# A minibinder against tRNA pseudouridine synthase A

The target was bacterial tRNA pseudouridine synthase A, which converts uridine to pseudouridine in tRNA.

Target sequence: MQANAQDFSATIGDTQTRRFKCVVAYDGTDFCGWQSQLGGGSIQDYIEEKLYEILKVKVRIQGSGRTDAGVHARGQVFHFDAIWKHSADSLLKAMRAGGDLTVQFLSLEEVSADFHARFSVVGKRYIYRISKQYAMPEFARYTWSLGGRSLDIDAMKNASKIFIGTHDFKAFSANRGNGIKEDTIKTIYKFDIQDLGDEILIITEGSGYLYKMVRLLVGAIIQCGNGRLSAEKIANVLNAKERTNIFQVAPAKGLFLDCVFYK

Starting binder, 83 residues: MMTDEERVEEIKDDIAFLLRKFGGGGLDESAFADNEEAFERARREVLDSAADEFDKEDGAQVREYVKRAVEEVREEYRRRRRR

Folding the sequences together gives this model.
Amino acid sequence: MQANAQDFSATIGDTQTRRFKCVVAYDGTDFCGWQSQLGGGSIQDYIEEKLYEILKVKVRIQGSGRTDAGVHARGQVFHFDAIWKHSADSLLKAMRAGGDLTVQFLSLEEVSADFHARFSVVGKRYIYRISKQYAMPEFARYTWSLGGRSLDIDAMKNASKIFIGTHDFKAFSANRGNGIKEDTIKTIYKFDIQDLGDEILIITEGSGYLYKMVRLLVGAIIQCGNGRLSAEKIANVLNAKERTNIFQVAPAKGLFLDCVFYK
Amino acid sequence: MMTDEERVEEIKDDIAFLLRKFGGGGLDESAFADNEEAFERARREVLDSAADEFDKEDGAQVREYVKRAVEEVREEYRRRRRR
């Protein structure tokens, strides 16, 4: 018998593939983004290596969506399939052990095969942080410092109302250059501008966001706040449904993927 | 990183997931083989996802992977039904 351990029944815990949903936070500063690239250095690479160390097999993870180089997350979500004979809590503890604190696994739960971290998404929340002056050094990686530029906050709040609802947001997207036509119709449910004194927070929730879309929306709002764009111009460009070079792309370091919504 | 074959297999899993999502709740998968609306929706969702992932890859190659994955998944369901 070339016998291996094949017997009449594989025990459920030892041979059944299980799907896990993980919520993860990360400081994106020193990573080349969420998505694996040639040469390594992504959040995905870090997580897959960690899982390989624990599981002793290659595990492919799938995230809810890509974050660009330097973009942070407070609640990115991914799933993976693995054989694991212990509790989800024991796997989470193993994932947290000995790790780089700039990537923190917040929760892990077993989910059904009807869950998909990307395709089950019903919405996302982003937070963008702006410092009116220069942020202190310990915060400078996590906020866009404007250096004392004057901002008309009421103009910014009025202009942001333009984004609410369902629109073709092509004007607020970058081209990835891969030749694939994408669906540019998105819905923004919330685009709140909170003046906190030294800091401005922008909180946006939507059905989904195009490449660099949040950073372009924030850039346009700041240009409105400093008098370089009118709300009317922003509305006209949105309705023209064409990519343009007139918007500043807000720096990645101020952007946080805060939460991913599922049913 | 991933071979062509590994990429096609990942896409096939995505297509199968989306067929269950679009094709009526997933209890009787034998009906999927001829549901052209569900396949087209799944194809477009996977291509939209790929637009997010494939900065530097040739879009024609990605479209070919998706085409192959759709064909293989459809044929797999046809085989199940013929039994």

The site consisted mostly of target loops, with several arginines, an aromatic patch around His116 and Phe119, and a stretch around Ile180. All structures and binding effects described here were computed, not measured.

## The helices, the binder loop and target His116

The first variant changed glutamine 61 to arginine in binder helix 4, where the glutamine had no steady target contact. The replacement raised predicted affinity, and this variant became the working design. Arginine found no steady partner either, so the contacts did not explain the gain.

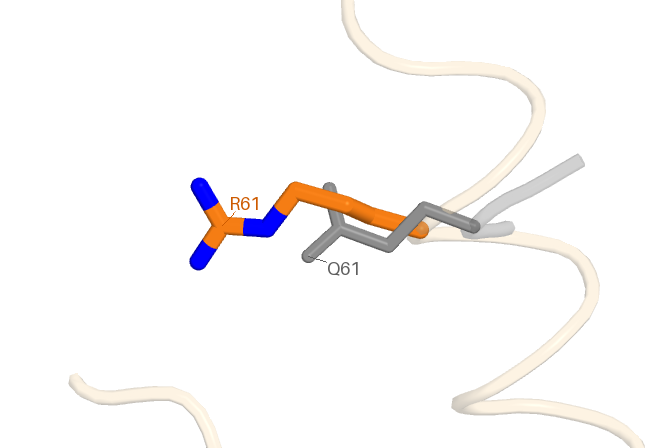
Glutamine 61 to arginine, with the old side chain gray and the new one orange; target residues, blue in other close-ups, were too distant to draw. These views use one predicted model apiece and draw its polar contacts as dashes; the text goes by what most predictions agree on, which may be fewer bonds.

Aspartate 52 to asparagine altered a helix 3 residue that formed a salt bridge with target Arg118 and backbone hydrogen bonds to Arg66 and Arg176. Modelled binding was about the same, and aspartate stayed. Asparagine kept the backbone bonds but lost the bridge, perhaps offset by new packing nearby.

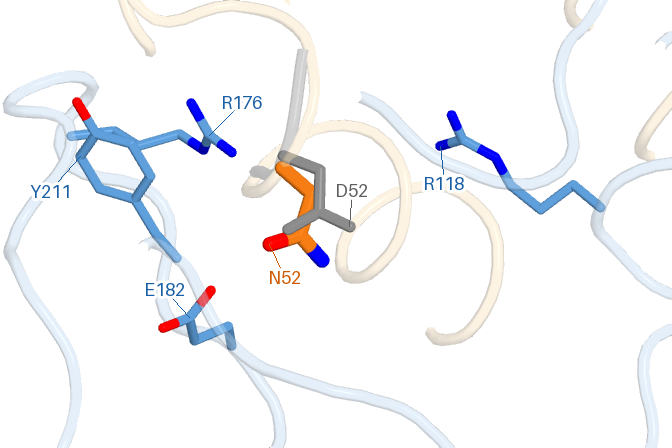
Aspartate 52 to asparagine, beside target Arg118, Arg176, Glu182 and Tyr211.

In helix 1, aspartate 14 to asparagine replaced a residue that hydrogen-bonded to target His116 and rested against Phe119. Predicted binding improved over the working design, and the replacement was kept. Asparagine held both contacts and also bonded to target Gln62. Aspartate had made that bond in the starting design, so removing a charge beside an aromatic ring was the likelier benefit.

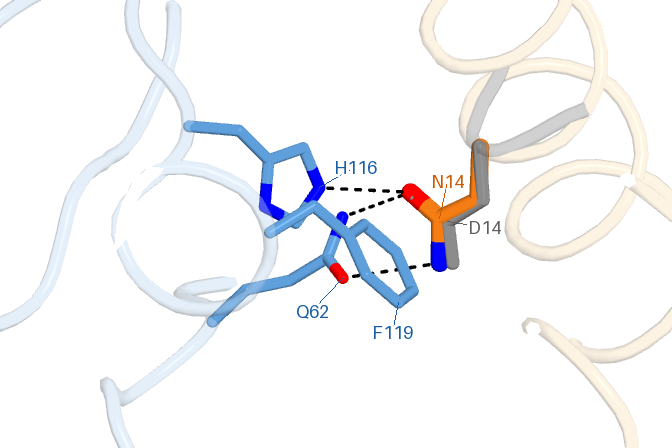
Aspartate 14 to asparagine, with target Gln62, His116 and Phe119.

Glutamate 57 to leucine changed a binder loop residue that only grazed target Asn178. Predicted affinity stayed level, and leucine was not adopted. It remained just as peripheral, which probably explained the indifference despite some shifted contacts along helix 3.

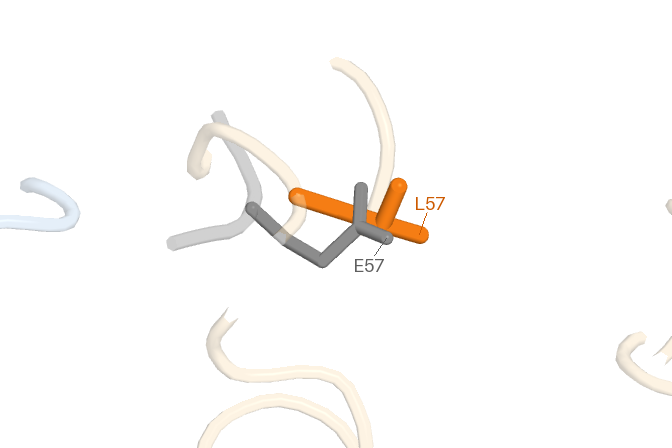
Glutamate 57 to leucine, with no target residue near enough to draw.

One variant combined asparagine 14 to aspartate with phenylalanine 54 to tyrosine. The asparagine touched target Gln62, His116 and Phe119, while the loop phenylalanine's backbone bonded to target Asn178. The pair was predicted to weaken binding and was dropped. Both positions kept their contacts. Given the earlier result at position 14, the restored charge was a plausible cause, but tyrosine was never tested alone.

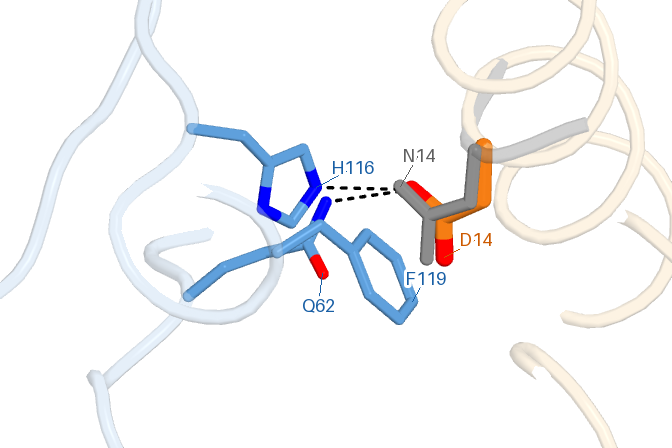
Asparagine 14 to aspartate, with target Gln62, His116 and Phe119.

## The target's Ile180 loop and Phe119

Aspartate 48 to glutamate lengthened a helix 3 residue lying near the like charge of target Asp183. Computed binding improved, and glutamate joined the working design. It hydrogen-bonded to the backbone of target Asp183 and lay against Glu182. The extra reach apparently outweighed having another acid close by.

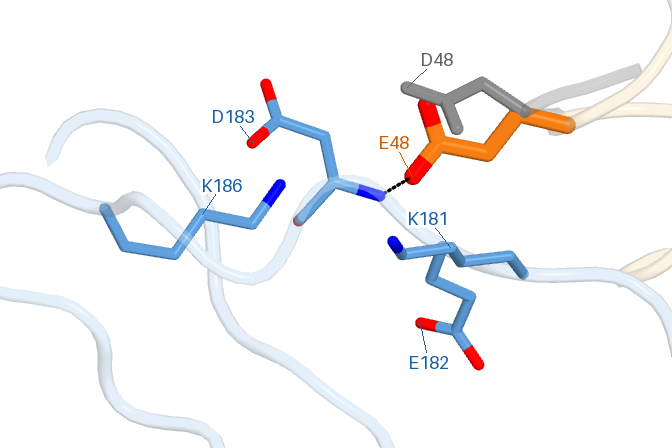
Aspartate 48 to glutamate, near target Lys181, Glu182, Asp183 and Lys186.

Leucine 18 to phenylalanine enlarged a helix 1 side chain that sat against target Phe119. This lowered predicted affinity, so leucine stayed. The ring still met Phe119, but binder Lys21 lost its bond to that residue's backbone, and binder Phe17 lost contact with target Phe115. The added bulk may have displaced these neighbours.

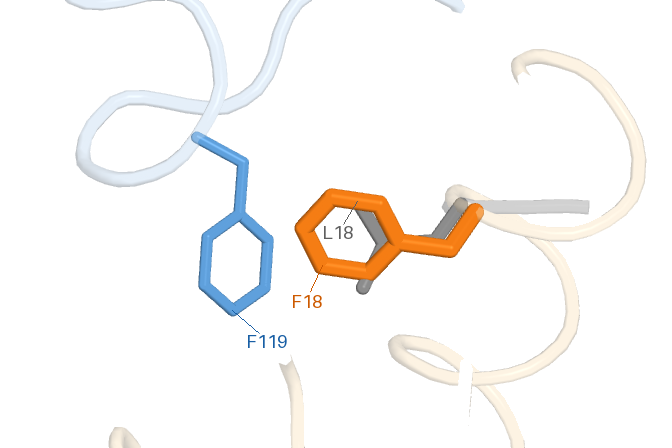
Leucine 18 to phenylalanine, against target Phe119.

In helix 4, arginine 63 to lysine replaced a hydrogen-bond donor to the backbone of target Gly179. Binding was expected to be little different, and arginine remained. Lysine merely brushed target Gly179 and Ile180, suggesting that the bond contributed little.

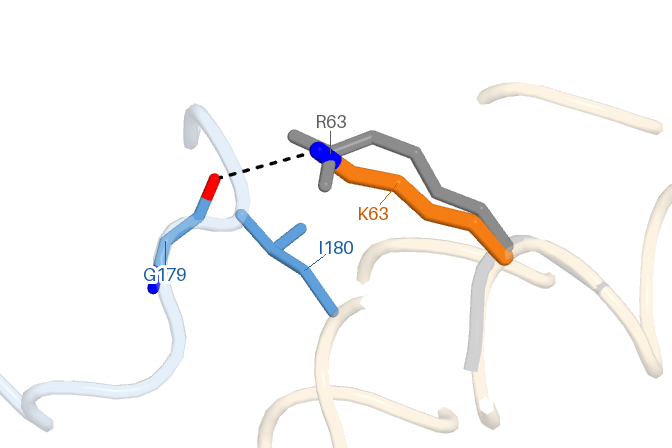
Arginine 63 to lysine, beside target Gly179 and Ile180.

Valine 46 to tryptophan, in helix 3, came with valine 62 to phenylalanine, in helix 4. The first valine scarcely reached target Phe119, and the second leaned on Ile180. Predicted binding deteriorated sharply, and both valines were retained. The rings packed against those same target residues, while salt bridges from binder Asp52 to target Arg118 and binder Glu53 to target Arg60 disappeared, with Glu53 switching to Arg118. Crowding by either ring may have shifted helix 3.

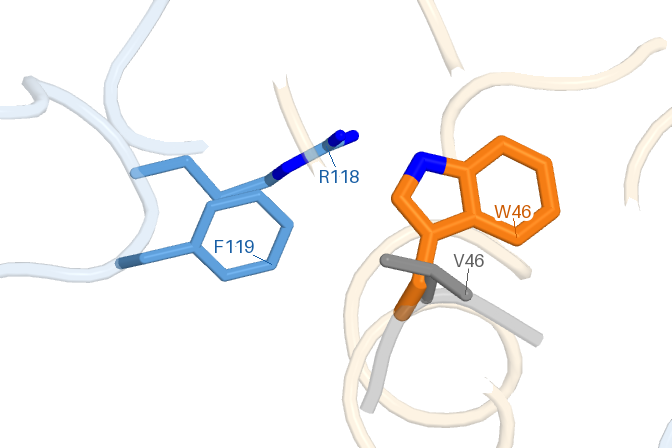
Valine 46 to tryptophan, near target Arg118 and Phe119.

## Around target Arg60 and Gln62

Glutamate 10 to proline replaced a helix 1 residue that formed a salt bridge with target Arg60 and lay against Gln62. Modelled affinity fell, and the variant was set aside. Proline hardly reached either partner, and several polar contacts around binder helix 3 were lost. Lacking a backbone amide hydrogen, proline probably also strained helix 1.

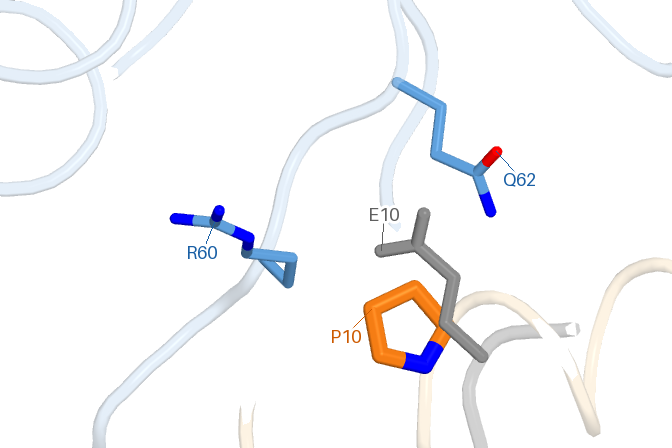
Glutamate 10 to proline, with target Arg60 and Gln62.

Glutamate 10 to tryptophan was paired with lysine 56 to aspartate. The glutamate engaged target Arg60 and Gln62, while the loop lysine only skimmed Gln37. The pair was predicted to tighten binding, and both were carried forward. Tryptophan lay on target Gln62 without the salt bridge, and aspartate touched target Leu38. Binder Asp52 gained a bridge to target Arg66, and binder Glu53 gained bonds to target Gln35 and Gln44. Broader packing or a more acidic loop near the target's arginines could have helped, but neither replacement was isolated.

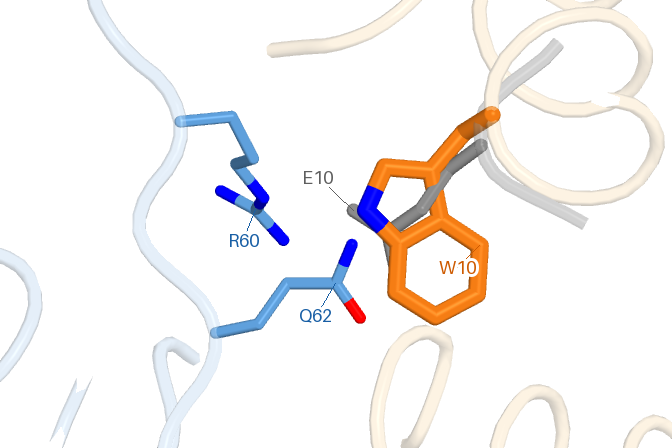
Glutamate 10 to tryptophan, with target Arg60 and Gln62.

## Packing on target Glu182, Phe119 and the Gln37 loop

Glutamate 48 to isoleucine removed the side chain that bonded to the backbone of target Asp183. Computed binding held steady, and the working design kept glutamate. Isoleucine rested on target Glu182, so packing and the absence of a repelling charge may have compensated for the lost bond.

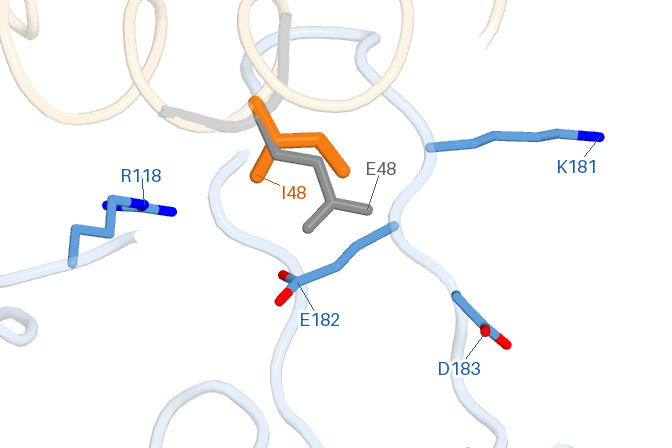
Glutamate 48 to isoleucine, near target Arg118, Lys181, Glu182 and Asp183.

Leucine 18 to glutamine put a polar group where leucine met target Phe119. The replacement lowered predicted affinity and was discarded. Contacts were unchanged, but an amide probably suited the aromatic surface less well. Together with the phenylalanine result, this suggested that both shape and hydrophobicity mattered.

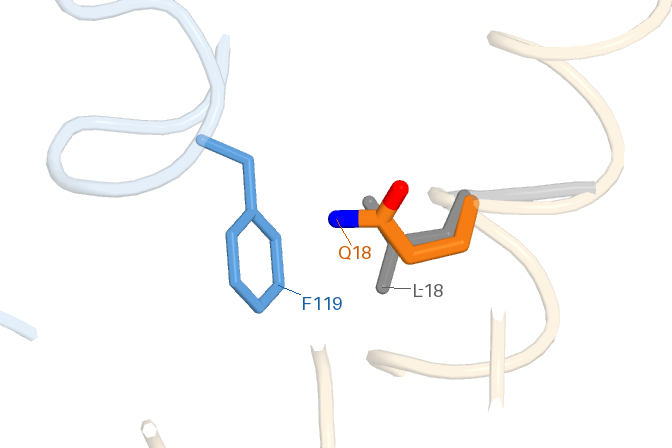
Leucine 18 to glutamine, against target Phe119.

Serine 49 to alanine accompanied aspartate 55 to isoleucine. The helix 3 serine sat against target Arg118 and Phe119, and the loop aspartate had a hydrogen bond to target Gln37 and a salt bridge with Arg66. Binding was expected to be tighter, and both entered the working design. Alanine kept serine's packing, while isoleucine spread across target Gln35, Gln37 and Arg66. Nonpolar contact may have repaid the lost polar bonds, though each replacement's share was unknown.

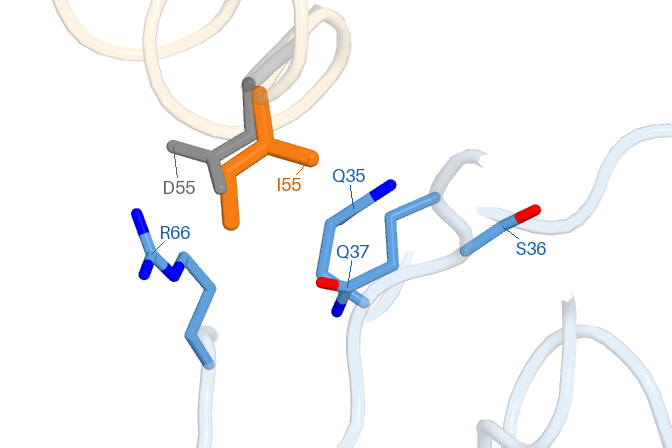
Aspartate 55 to isoleucine, among target Gln35, Ser36, Gln37 and Arg66.

## The contact faces of helices 4 and 1

Arginine 63 to glutamine shortened a residue that bonded to the backbone of target Gly179 and lay along Ile180. Predicted binding was essentially unchanged, and arginine stayed. Glutamine made only glancing contact, while binder Val62 took up packing on Ile180. As with lysine, the position appeared tolerant.

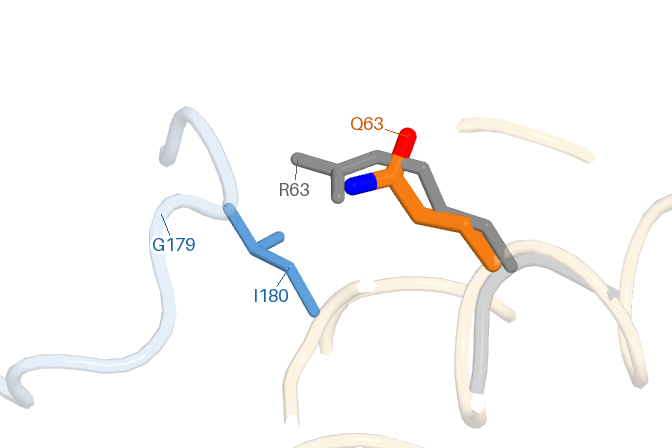
Arginine 63 to glutamine, beside target Gly179 and Ile180.

Tryptophan 10 to asparagine and leucine 18 to valine shrank the side chains resting on target Gln62 and Phe119, respectively. Together they greatly lowered predicted affinity and were not kept. Asparagine only grazed the target, although valine still met Phe119. Binder Asp52 lost its bridge to target Arg66, and binder Glu53 its bonds to target Gln35 and Gln44. Reduced packing at either position may have changed how the binder sat.

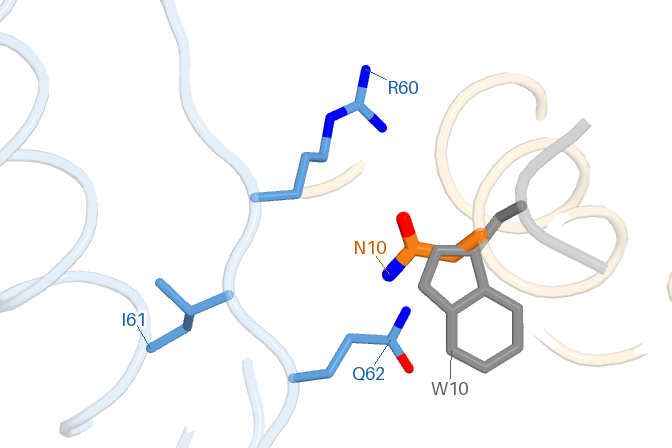
Tryptophan 10 to asparagine, near target Arg60, Ile61 and Gln62.

Phenylalanine 17 to methionine was combined with glutamate 45 to proline. The ring nestled against target Asp114, Phe115, His116 and Phe119, whereas the glutamate hardly reached Phe119. Modelled binding deteriorated, leaving the working design in place. Methionine kept only Asp114 and His116, and proline stayed marginal. Lost aromatic packing, a proline within helix 3, or both could have been responsible.

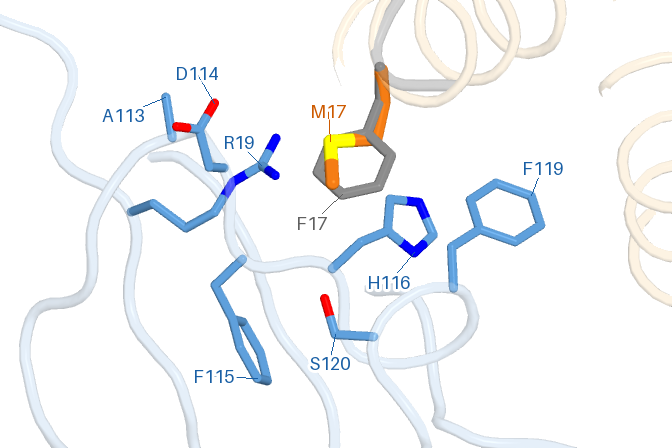
Phenylalanine 17 to methionine, with target residues including Asp114, Phe115, His116 and Phe119.

## The interface as a whole

The best design carried Trp10, Asn14, Glu48, Ala49, Ile55, Asp56 and Arg61. It was predicted to bind far better than the start, with a confidently modelled interface.

Final binder: MMTDEERVEWIKDNIAFLLRKFGGGGLDESAFADNEEAFERARREVLEAAADEFIDEDGARVREYVKRAVEEVREEYRRRRRR

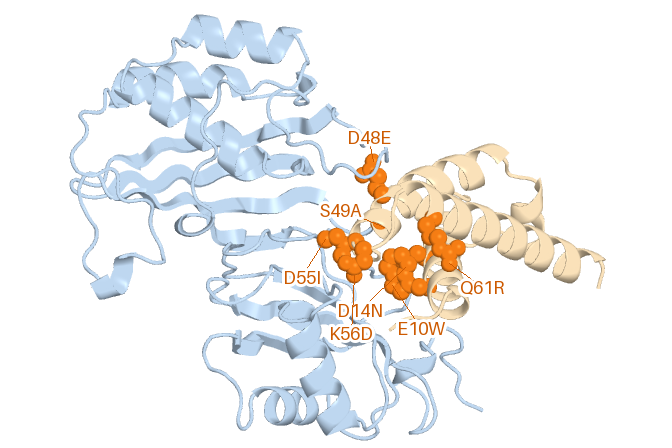
The final complex, with the target pale blue, the binder pale orange and side chains that differed from the start as orange spheres.

On binder helix 1, the predictions favored a neutral amide at 14 and leucine at 18, flanking Phe17 on the target's aromatic patch. At binder position 48, glutamate did better than aspartate, and isoleucine served about as well as glutamate. Binder Asp52 and Glu53 met the target's arginines, although the charge at 52 was dispensable when tested. Tryptophan at 10 with aspartate at 56, and alanine at 49 with isoleucine at 55, were favored as pairs. Arginine at 61 helped without a steady contact, while 57 and 63 tolerated the replacements tried.

The predictions disfavored aspartate at 14, an aromatic or polar residue at 18, and proline at 10. They also argued against three combinations: large rings at 46 and 62, smaller side chains at 10 and 18, and methionine at 17 with proline at 45.